Researcher: The site on FliT, a flagellar protein from Romboutsia, is a helical surface where oily side chains lie among charged ones. A binder has to cover the first without stranding the second.

Target: MENVNLYKKISLEIIEAINNDNVDILNELFDKRQTILNQEKDKEKLKEELIKYGILDIDNNIKVLLSNSIDKIKDEIKEHRRSIHVNNSYIKNNKENLNIFNKKV

Starting minibinder: SKKKKSEEEEEIKEMKEAEIEELELLIELLEFLMEELDMIDDDDDDDDSDKNSKASKKKIARLLRKPIKLLAFMVALIKAQIELMELGEQ

Modelled complex:
């Protein structure tokens, strides 16, 4: 029970670190969590208790949070590339419009 | 019934292993892209034709570092799910 509670507590700390954009601490937290599995004497009982406490759902939630964080960065990259293309096109069109306006006047 | 349950667990494990392989391939592709974008800066110091484009490619390369770390962590997490399935079995 104590190892189950500690494992779950660290898993919640991983969620908090992802939500706070604190990527640098994730591996340290993960290593602490997985060390519990190695140190547990009754591994089959620990497995049953972790599943009963919903650790599979917690880990799936962590995956979703990681995917969402990656998607936000992917969107930033797309906007940055799009900004380059729009700026170049805008400059070219403005030069052509200015030239046409000057000749007609 | 129990044999059917063991086959379902093996199918789940195989699906997770396939997910790991897909993520590892994506990580390799992103690392390759990041390295290619970062290397452009070494050869184009003297040109003034496209400074915004060069700065954007370097920015994109720096933006790739974080998703690569997050994907690597996701791989570690999926491996931990497999470890949990195997915990105590032998």
């Amino acid at each position: 029970m104590e190892n189950v509670n500690l494992y779950k507590k660290i898993s919640l700390e991983i969620i908090e670190a992802i939500n706070n954009d604190n990527v640098d601490i994730l591996n340290e937290l993960f290593d602490k969590r997985q060390t519990i599995l190695n140190q547990e004497k009754d591994k089959e009982k620990l497995k049953e208790e972790l599943i009963k406490y919903g650790i599979l759902d917690i880990d799936n939630n962590i995956k979703v949070l990681l995917s969402n964080s990656i998607d936000k960065i992917k969107d930033e990259i797309k906007e940055h590339r799009r900004s380059i293309h729009v700026n170049n096109s805008y400059i070219k069109n403005n030069k052509e419009n200015l030239n046409i306006f000057n000749k007609k006047v | 019934s129990k044999k059917k349950k063991s086959e379902e667990e093996e199918e789940i494990k195989e699906m997770k292993e396939a997910e790991i392989e897909e993520l590892e391939l994506l990580i390799e592709l992103l690392e390759f892209l990041m390295e290619e974008l970062d290397m452009i800066d070494d050869d184009d110091d003297d040109d003034d034709s496209d400074k915004n484009s060069k700065a954007s490619k370097k920015k994109i390369a720096r933006l790739l570092r974080k998703p690569i770390k997050l994907l690597a962590f996701m791989v570690a997490l999926i491996k931990a799910q497999i470890e949990l399935m195997e915990l105590g079995e032998q």

Modeller: The structures here are computed, so every effect on binding is a prediction rather than a measurement. The binder has two helices, and the second makes most of the contacts. Each variant is compared with the parent, the best design so far.

Researcher: What happens with binder Ser56 to Lys and Ala80 to Val?

Modeller: A large predicted loss. Lys56 gives up serine's contacts with target His80 and Ile84, Val80 moves from target Phe30 to Leu37, and the pose shifts. Either change could be responsible.

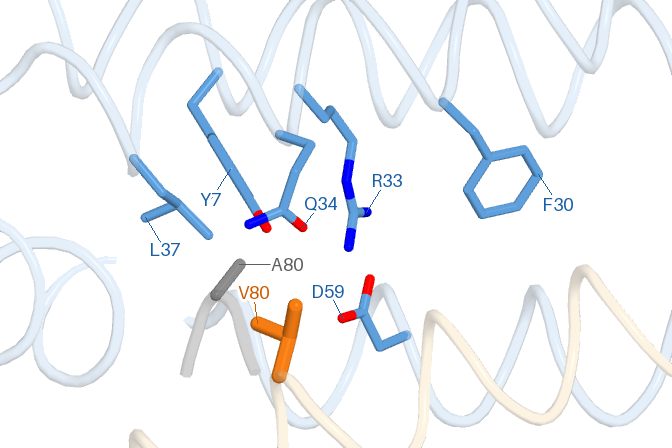
Binder Ala80 to Val near target Phe30 and Leu37, with the old side chain gray, the new one orange and target residues blue. Dashes in these pictures mark polar contacts in a single prediction; only those that persist from model to model count as bonds in the text.

Researcher: And Glu36 to Asp with Ala76 to Lys?

Modeller: That is a predicted gain, and it becomes the parent. Lys76 rests on target Phe30 as alanine did, perhaps covering more of the ring with its longer chain. Neither residue at 36 holds a steady contact, so the contacts leave the gain largely unexplained.

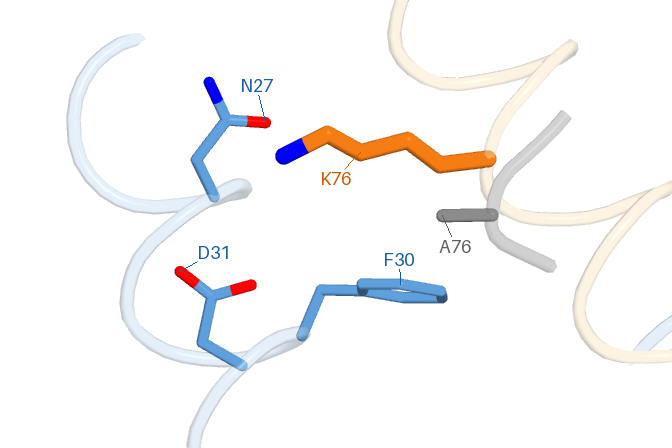
Binder Ala76 to Lys beside target Asn27, Phe30 and Asp31.

Researcher: Leu33 to Phe and Ser56 to Gly?

Modeller: The prediction hardly moves, so the parent stays. Binder position 33 has no lasting hold on the target either way, and 56 only grazes it, as serine or glycine.

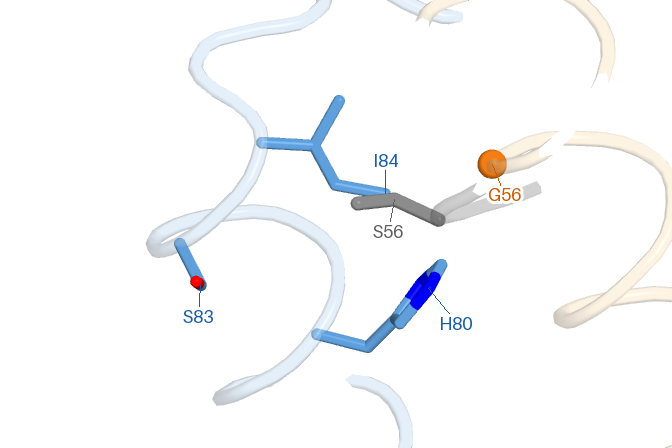
Binder Ser56 to Gly near target His80, Ser83 and Ile84.

Researcher: What about Lys57 to Thr and Leu64 to Tyr?

Modeller: The predicted loss is large. Position 57 makes no steady contact before or after. Tyr64 still touches target Ile77, but binder Ile60 and Leu63 come off that residue, so the bulkier ring may crowd its neighbours.

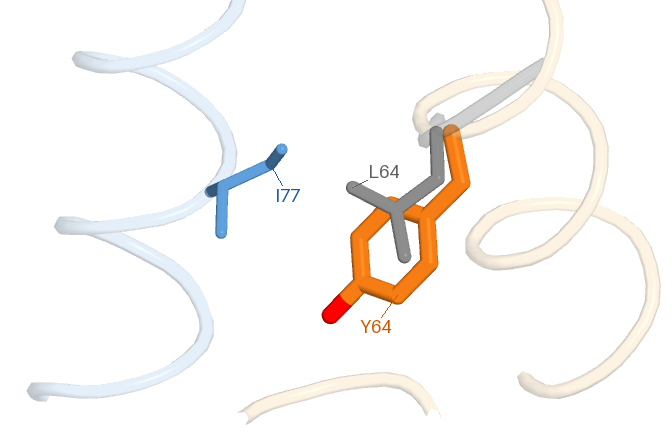
Binder Leu64 to Tyr against target Ile77.

Researcher: Lys69 to Arg with Ala80 to Ile?

Modeller: This brings a large predicted loss. Arg69 keeps lysine's contacts with target Val23 and Asp24 and adds a backbone hydrogen bond. Ile80, like valine earlier, leaves target Phe30 for Leu37. Both branch close to the backbone, which may fit poorly here.

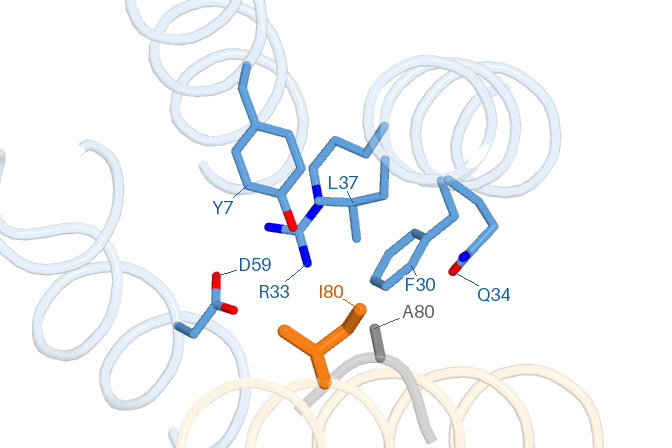
Binder Ala80 to Ile near target Phe30, Arg33 and Leu37.

Researcher: How about Pro67 to Asp, Ala80 to Ser, Gln81 to Met and Leu87 to Val?

Modeller: Together they give a predicted gain and form the new parent. Asp67 touches target Ile70 as well as Ile73, and removing proline may steady the helix. Ser80 stays on target Phe30 and adds a hydrogen bond to Arg33. Met81 trades a hydrogen bond with target Asn60 for packing against Leu56, Asp59 and Lys63. Val87 keeps target Lys47 while exchanging Leu37 and Lys43 for Glu44 and Glu48. Binder Glu22 and Asp36 also gain salt bridges to target Lys63 and Arg81, respectively. No single change can claim the credit.

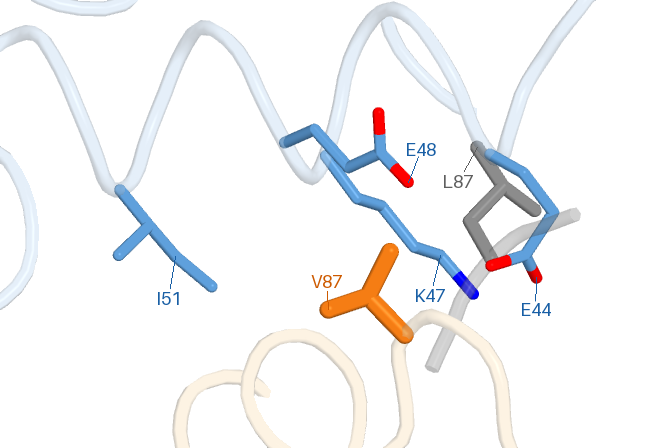
Binder Leu87 to Val near target Glu44, Lys47 and Glu48, with the old binder laid onto the new pose.

Researcher: Ser56 to Tyr and Phe73 to Ala?

Modeller: A predicted loss. Tyr56 adds target His80 to its contact with Ile84. Phe73 sits among target Ile14, Leu26, Phe30 and Leu66, and alanine cannot reach Ile14, probably leaving that oily pocket underfilled.

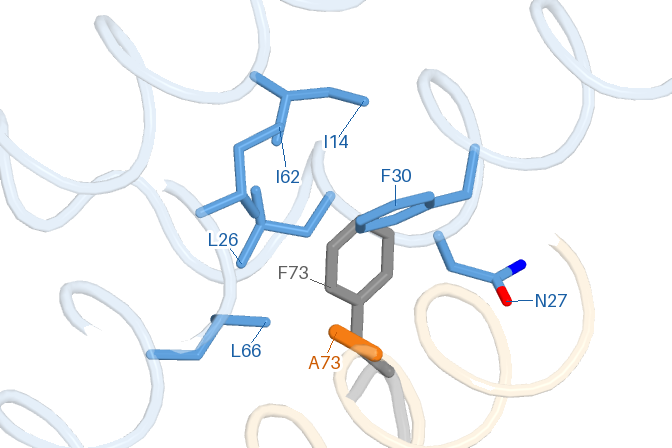
Binder Phe73 to Ala among target Ile14, Leu26, Phe30 and Leu66.

Researcher: Take Glu22 to Arg, Phe73 to Tyr, Ile78 to Ala and Leu84 to Tyr.

Modeller: The set comes out as a predicted loss. Arg22 and Ala78 both lose target Lys63. Tyr73 gains backbone hydrogen bonds but loses target Ile14, while Tyr84 leaves target Lys47 and hydrogen-bonds to Tyr7, Arg33 and Asp59. Burying a hydroxyl costs its bonds to water, so new hydrogen bonds need not pay off.

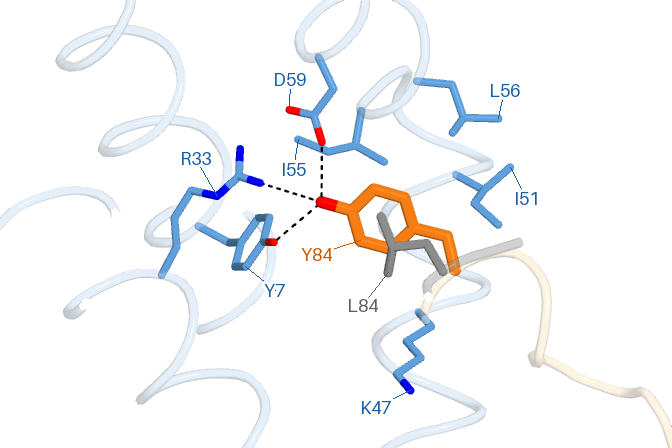
Binder Leu84 to Tyr near target Tyr7, Arg33 and Asp59.

Researcher: Lys3 to Glu and Leu84 to Ile?

Modeller: Predicted binding is about level, and the parent stands. Position 3 has no steady contact. Ile84 keeps target Ile51 while dropping Lys47 and Leu56, so a similar aliphatic side chain seems adequate.

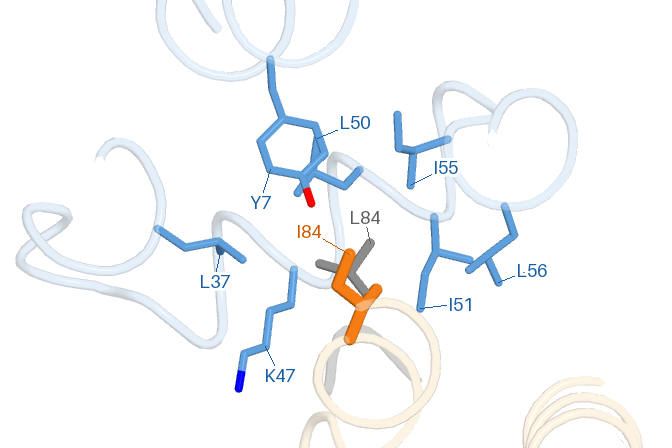
Binder Leu84 to Ile near target Lys47, Ile51 and Leu56.

Researcher: Glu19 to Asp with Phe73 to Ala?

Modeller: Here the predicted loss is large. The shorter Asp19 drops the salt bridge to target Lys63, and Ala73 again misses target Ile14. Weakening two places together may explain the size.

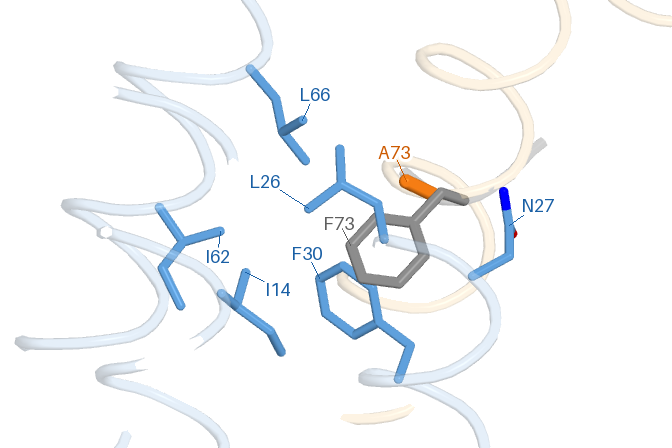
Binder Phe73 to Ala beside target Ile14, Leu26 and Phe30.

Researcher: What of Ser56 to Tyr, Ile60 to Thr, Lys76 to Arg and Glu83 to Tyr?

Modeller: They yield a predicted loss, with a shifted pose. Tyr56 leaves target Ile84, and Thr60 leaves target His80 and Arg81. Tyr83 touches target Leu37 and Lys47 but forfeits the salt bridge to the latter. Arg76 adds one to target Asp31, apparently too little to compensate.

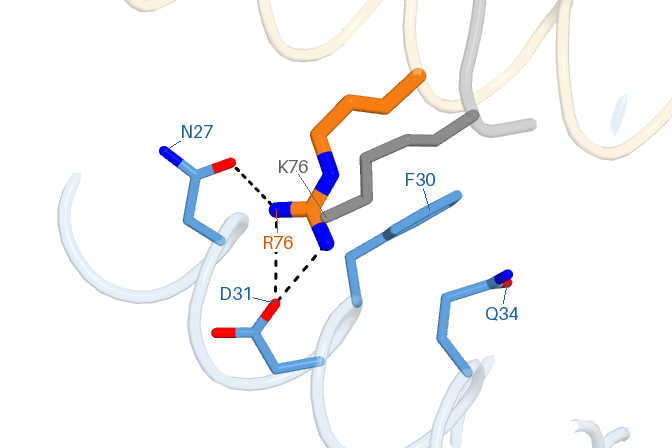
Binder Lys76 to Arg beside target Asn27, Phe30 and Asp31.

Researcher: Glu19 to Asp, Lys76 to Arg, Leu77 to Phe and Ser80 to Lys?

Modeller: Neither gain nor loss is predicted, so none is kept. This time Asp19 holds target Lys63. Arg76 adds target Asp31, and Phe77 adds target Phe30 to its contacts with Asp59 and Ile62. Lys80 loses the hydrogen bond to target Arg33 but stays on Phe30, suggesting that branching matters more than length there.

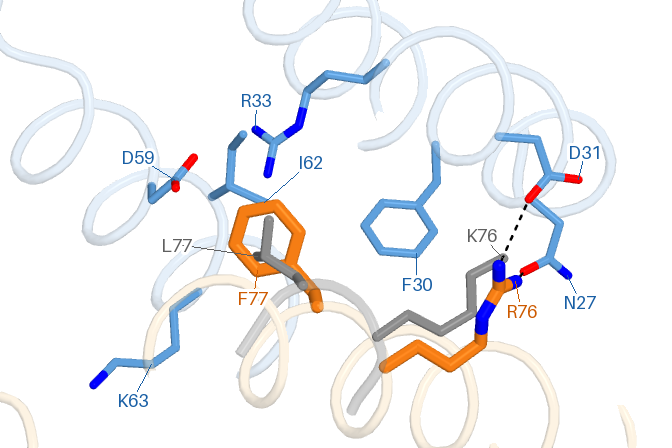
Binder Leu77 to Phe and Lys76 to Arg near target Phe30, Asp31 and Ile62.

Researcher: Ile60 to Gln, Lys69 to Asn, Leu84 to Tyr and Val87 to Asn?

Modeller: The result is a predicted loss, and the pose moves. Gln60 lets go of target His80 and Arg81, and Asn69 of target Val23 and Asp24. Tyr84 again reaches target Tyr7, while Asn87 swaps its packing for a hydrogen bond to the backbone of target Glu44. The polar replacements seem not to repay the lost packing.

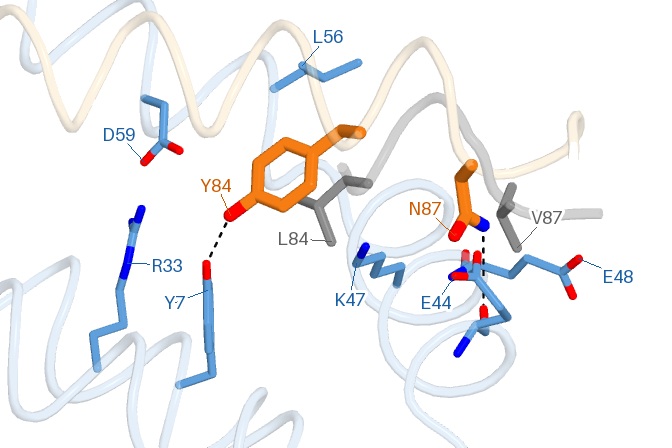
Binder Leu84 to Tyr and Val87 to Asn near target Tyr7, Glu44 and Lys47.

Researcher: Glu22 to Ala, Leu64 to Pro, Asp67 to Leu and Phe73 to Leu?

Modeller: A large loss is predicted, with the binder displaced. Each sheds target contacts: Ala22 loses Lys63, Pro64 loses Ile77, Leu67 loses Ile73, and Leu73 loses Ile14 and Leu66. Proline may also distort the helix.

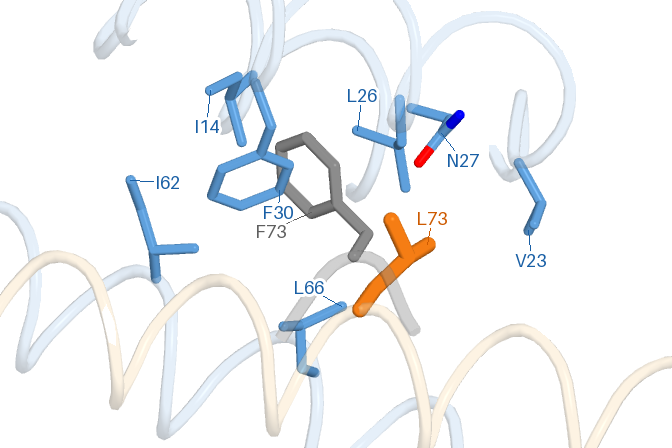
Binder Phe73 to Leu among target Ile14, Leu26, Phe30 and Leu66.

Researcher: Phe73 to Ala with Gly88 to Asn?

Modeller: That makes a predicted loss. Ala73 reaches neither Ile14 nor Leu66 of the target, again suggesting an underfilled pocket. In the binder's end loop, Asn88 lacks glycine's backbone hydrogen bond to target Glu44.

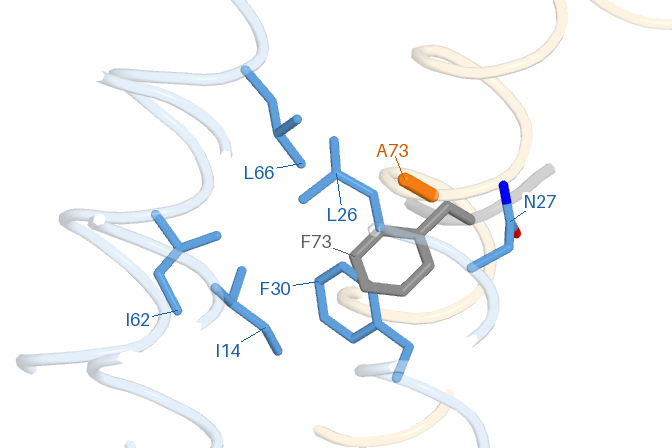
Binder Phe73 to Ala near target Ile14, Phe30 and Leu66.

Researcher: Lys66 to Tyr, Leu70 to Ile, Lys76 to Arg and Met81 to Ala?

Modeller: These add up to a predicted loss. Uncharged Tyr66 cannot keep the salt bridge to target Asp21, Ile70 moves from target Val23 and Ser69 toward Leu66, and Ala81 retains only a faint touch on target Leu56. Those probably outweigh Arg76's bridge to target Asp31.

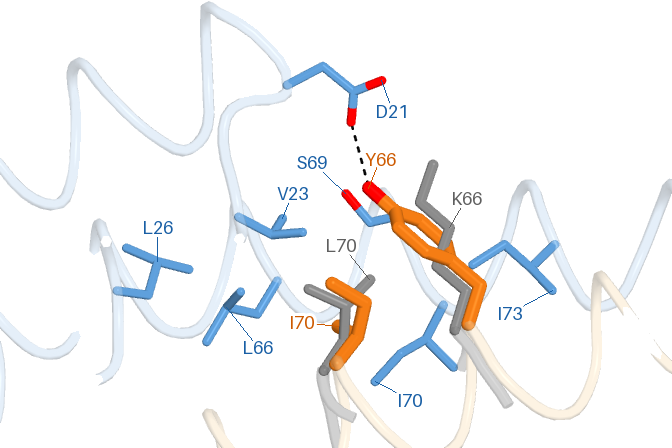
Binder Leu70 to Ile and Lys66 to Tyr near target Asp21, Val23 and Leu66.

Researcher: Glu19 to Asp and Glu31 to Gly?

Modeller: The pair gives a predicted loss. Asp19 switches from target Lys63 to Lys103, and binder Glu22 and Asp36 lose their salt bridges. Position 31 has no steady contact, but glycine could loosen the first helix. Since an earlier variant tolerates Asp19, the cause is uncertain.

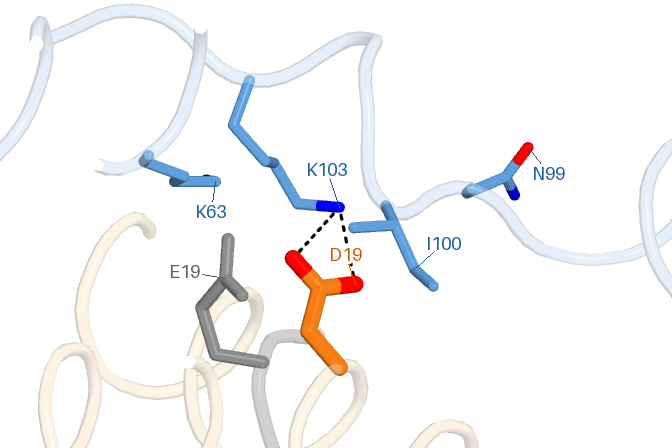
Binder Glu19 to Asp with target Lys63 and Lys103, the old binder laid onto the new pose.

Researcher: Asp36 to Glu and Ser56 to Asp?

Modeller: Predicted binding is essentially unchanged, and the parent remains. Either acid at 36 pairs with target Arg81. Asp56 keeps target Ile84 and adds a hydrogen bond to His80, with no evident benefit.

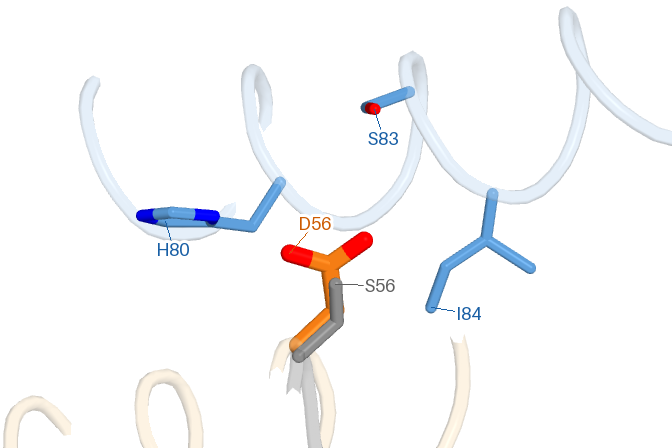
Binder Ser56 to Asp near target His80 and Ile84.

Researcher: Glu22 to Tyr, Ser56 to Trp, Lys66 to Tyr and Leu84 to Tyr?

Modeller: A large predicted loss, with a pose too uncertain to read new contacts from. The changes remove the charges that pair with target Lys63 and Asp21 and add bulk near target Ile84 and Ile51, which may together unseat the binder.

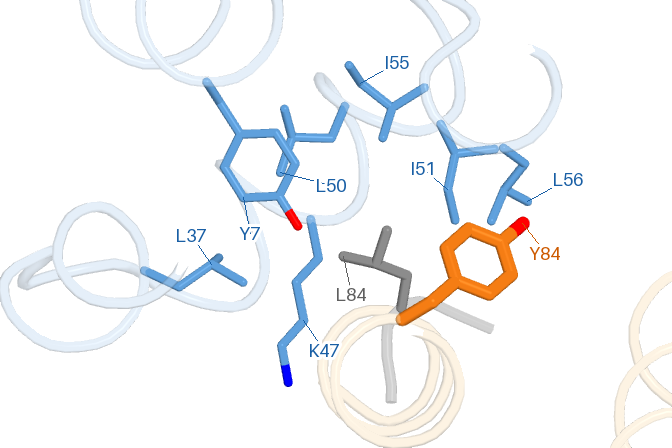
Binder Leu84 to Tyr near target Lys47, Ile51 and Leu56, with the variant laid onto the parent's pose.

Researcher: Which design comes out best?

Modeller: The one carrying Glu36 to Asp, Pro67 to Asp, Ala76 to Lys, Ala80 to Ser, Gln81 to Met and Leu87 to Val. It shows a large predicted gain over the start and a confidently modelled interface.

Final design: SKKKKSEEEEEIKEMKEAEIEELELLIELLEFLMEDLDMIDDDDDDDDSDKNSKASKKKIARLLRKDIKLLAFMVKLIKSMIELMEVGEQ

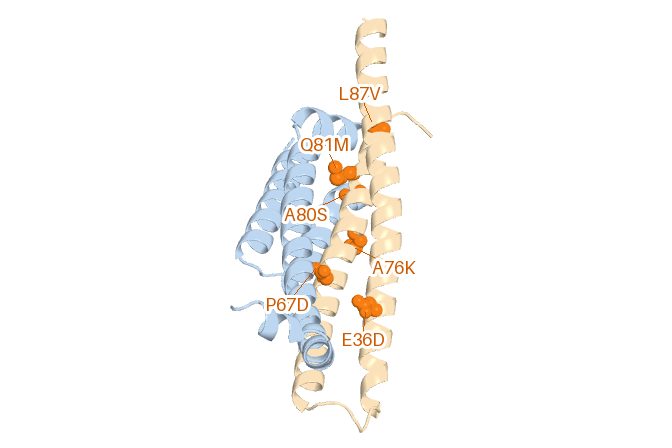
The whole final complex, with the target pale blue, the binder pale orange and side chains that differ from the start as orange spheres.

Researcher: So what does this target want from a binder?

Modeller: The predictions favor a helix with a nonpolar face, centred on Phe73 in the pocket of target Ile14, Leu26, Phe30 and Leu66. Binder Ile60, Leu64, Leu70, Leu77, Met81 and Leu or Ile at 84 extend that face. Position 76 suits Lys or Arg over target Phe30, and 80 suits an unbranched residue such as Ser.

Around the edge they favor complementary charges: binder acids at 19 and 22 for target Lys63, at 36 for Arg81 and at 83 for Lys47, and binder lysines at 66 and 69 for target Asp21 and Asp24.

They disfavor Ala, Leu or Tyr at 73, Val or Ile at 80, Tyr at 84, large residues at 56, polar ones at 60, and Tyr or Pro at 64. Every variant combines changes, so these are inferences, best supported where the same result recurs, as at 73.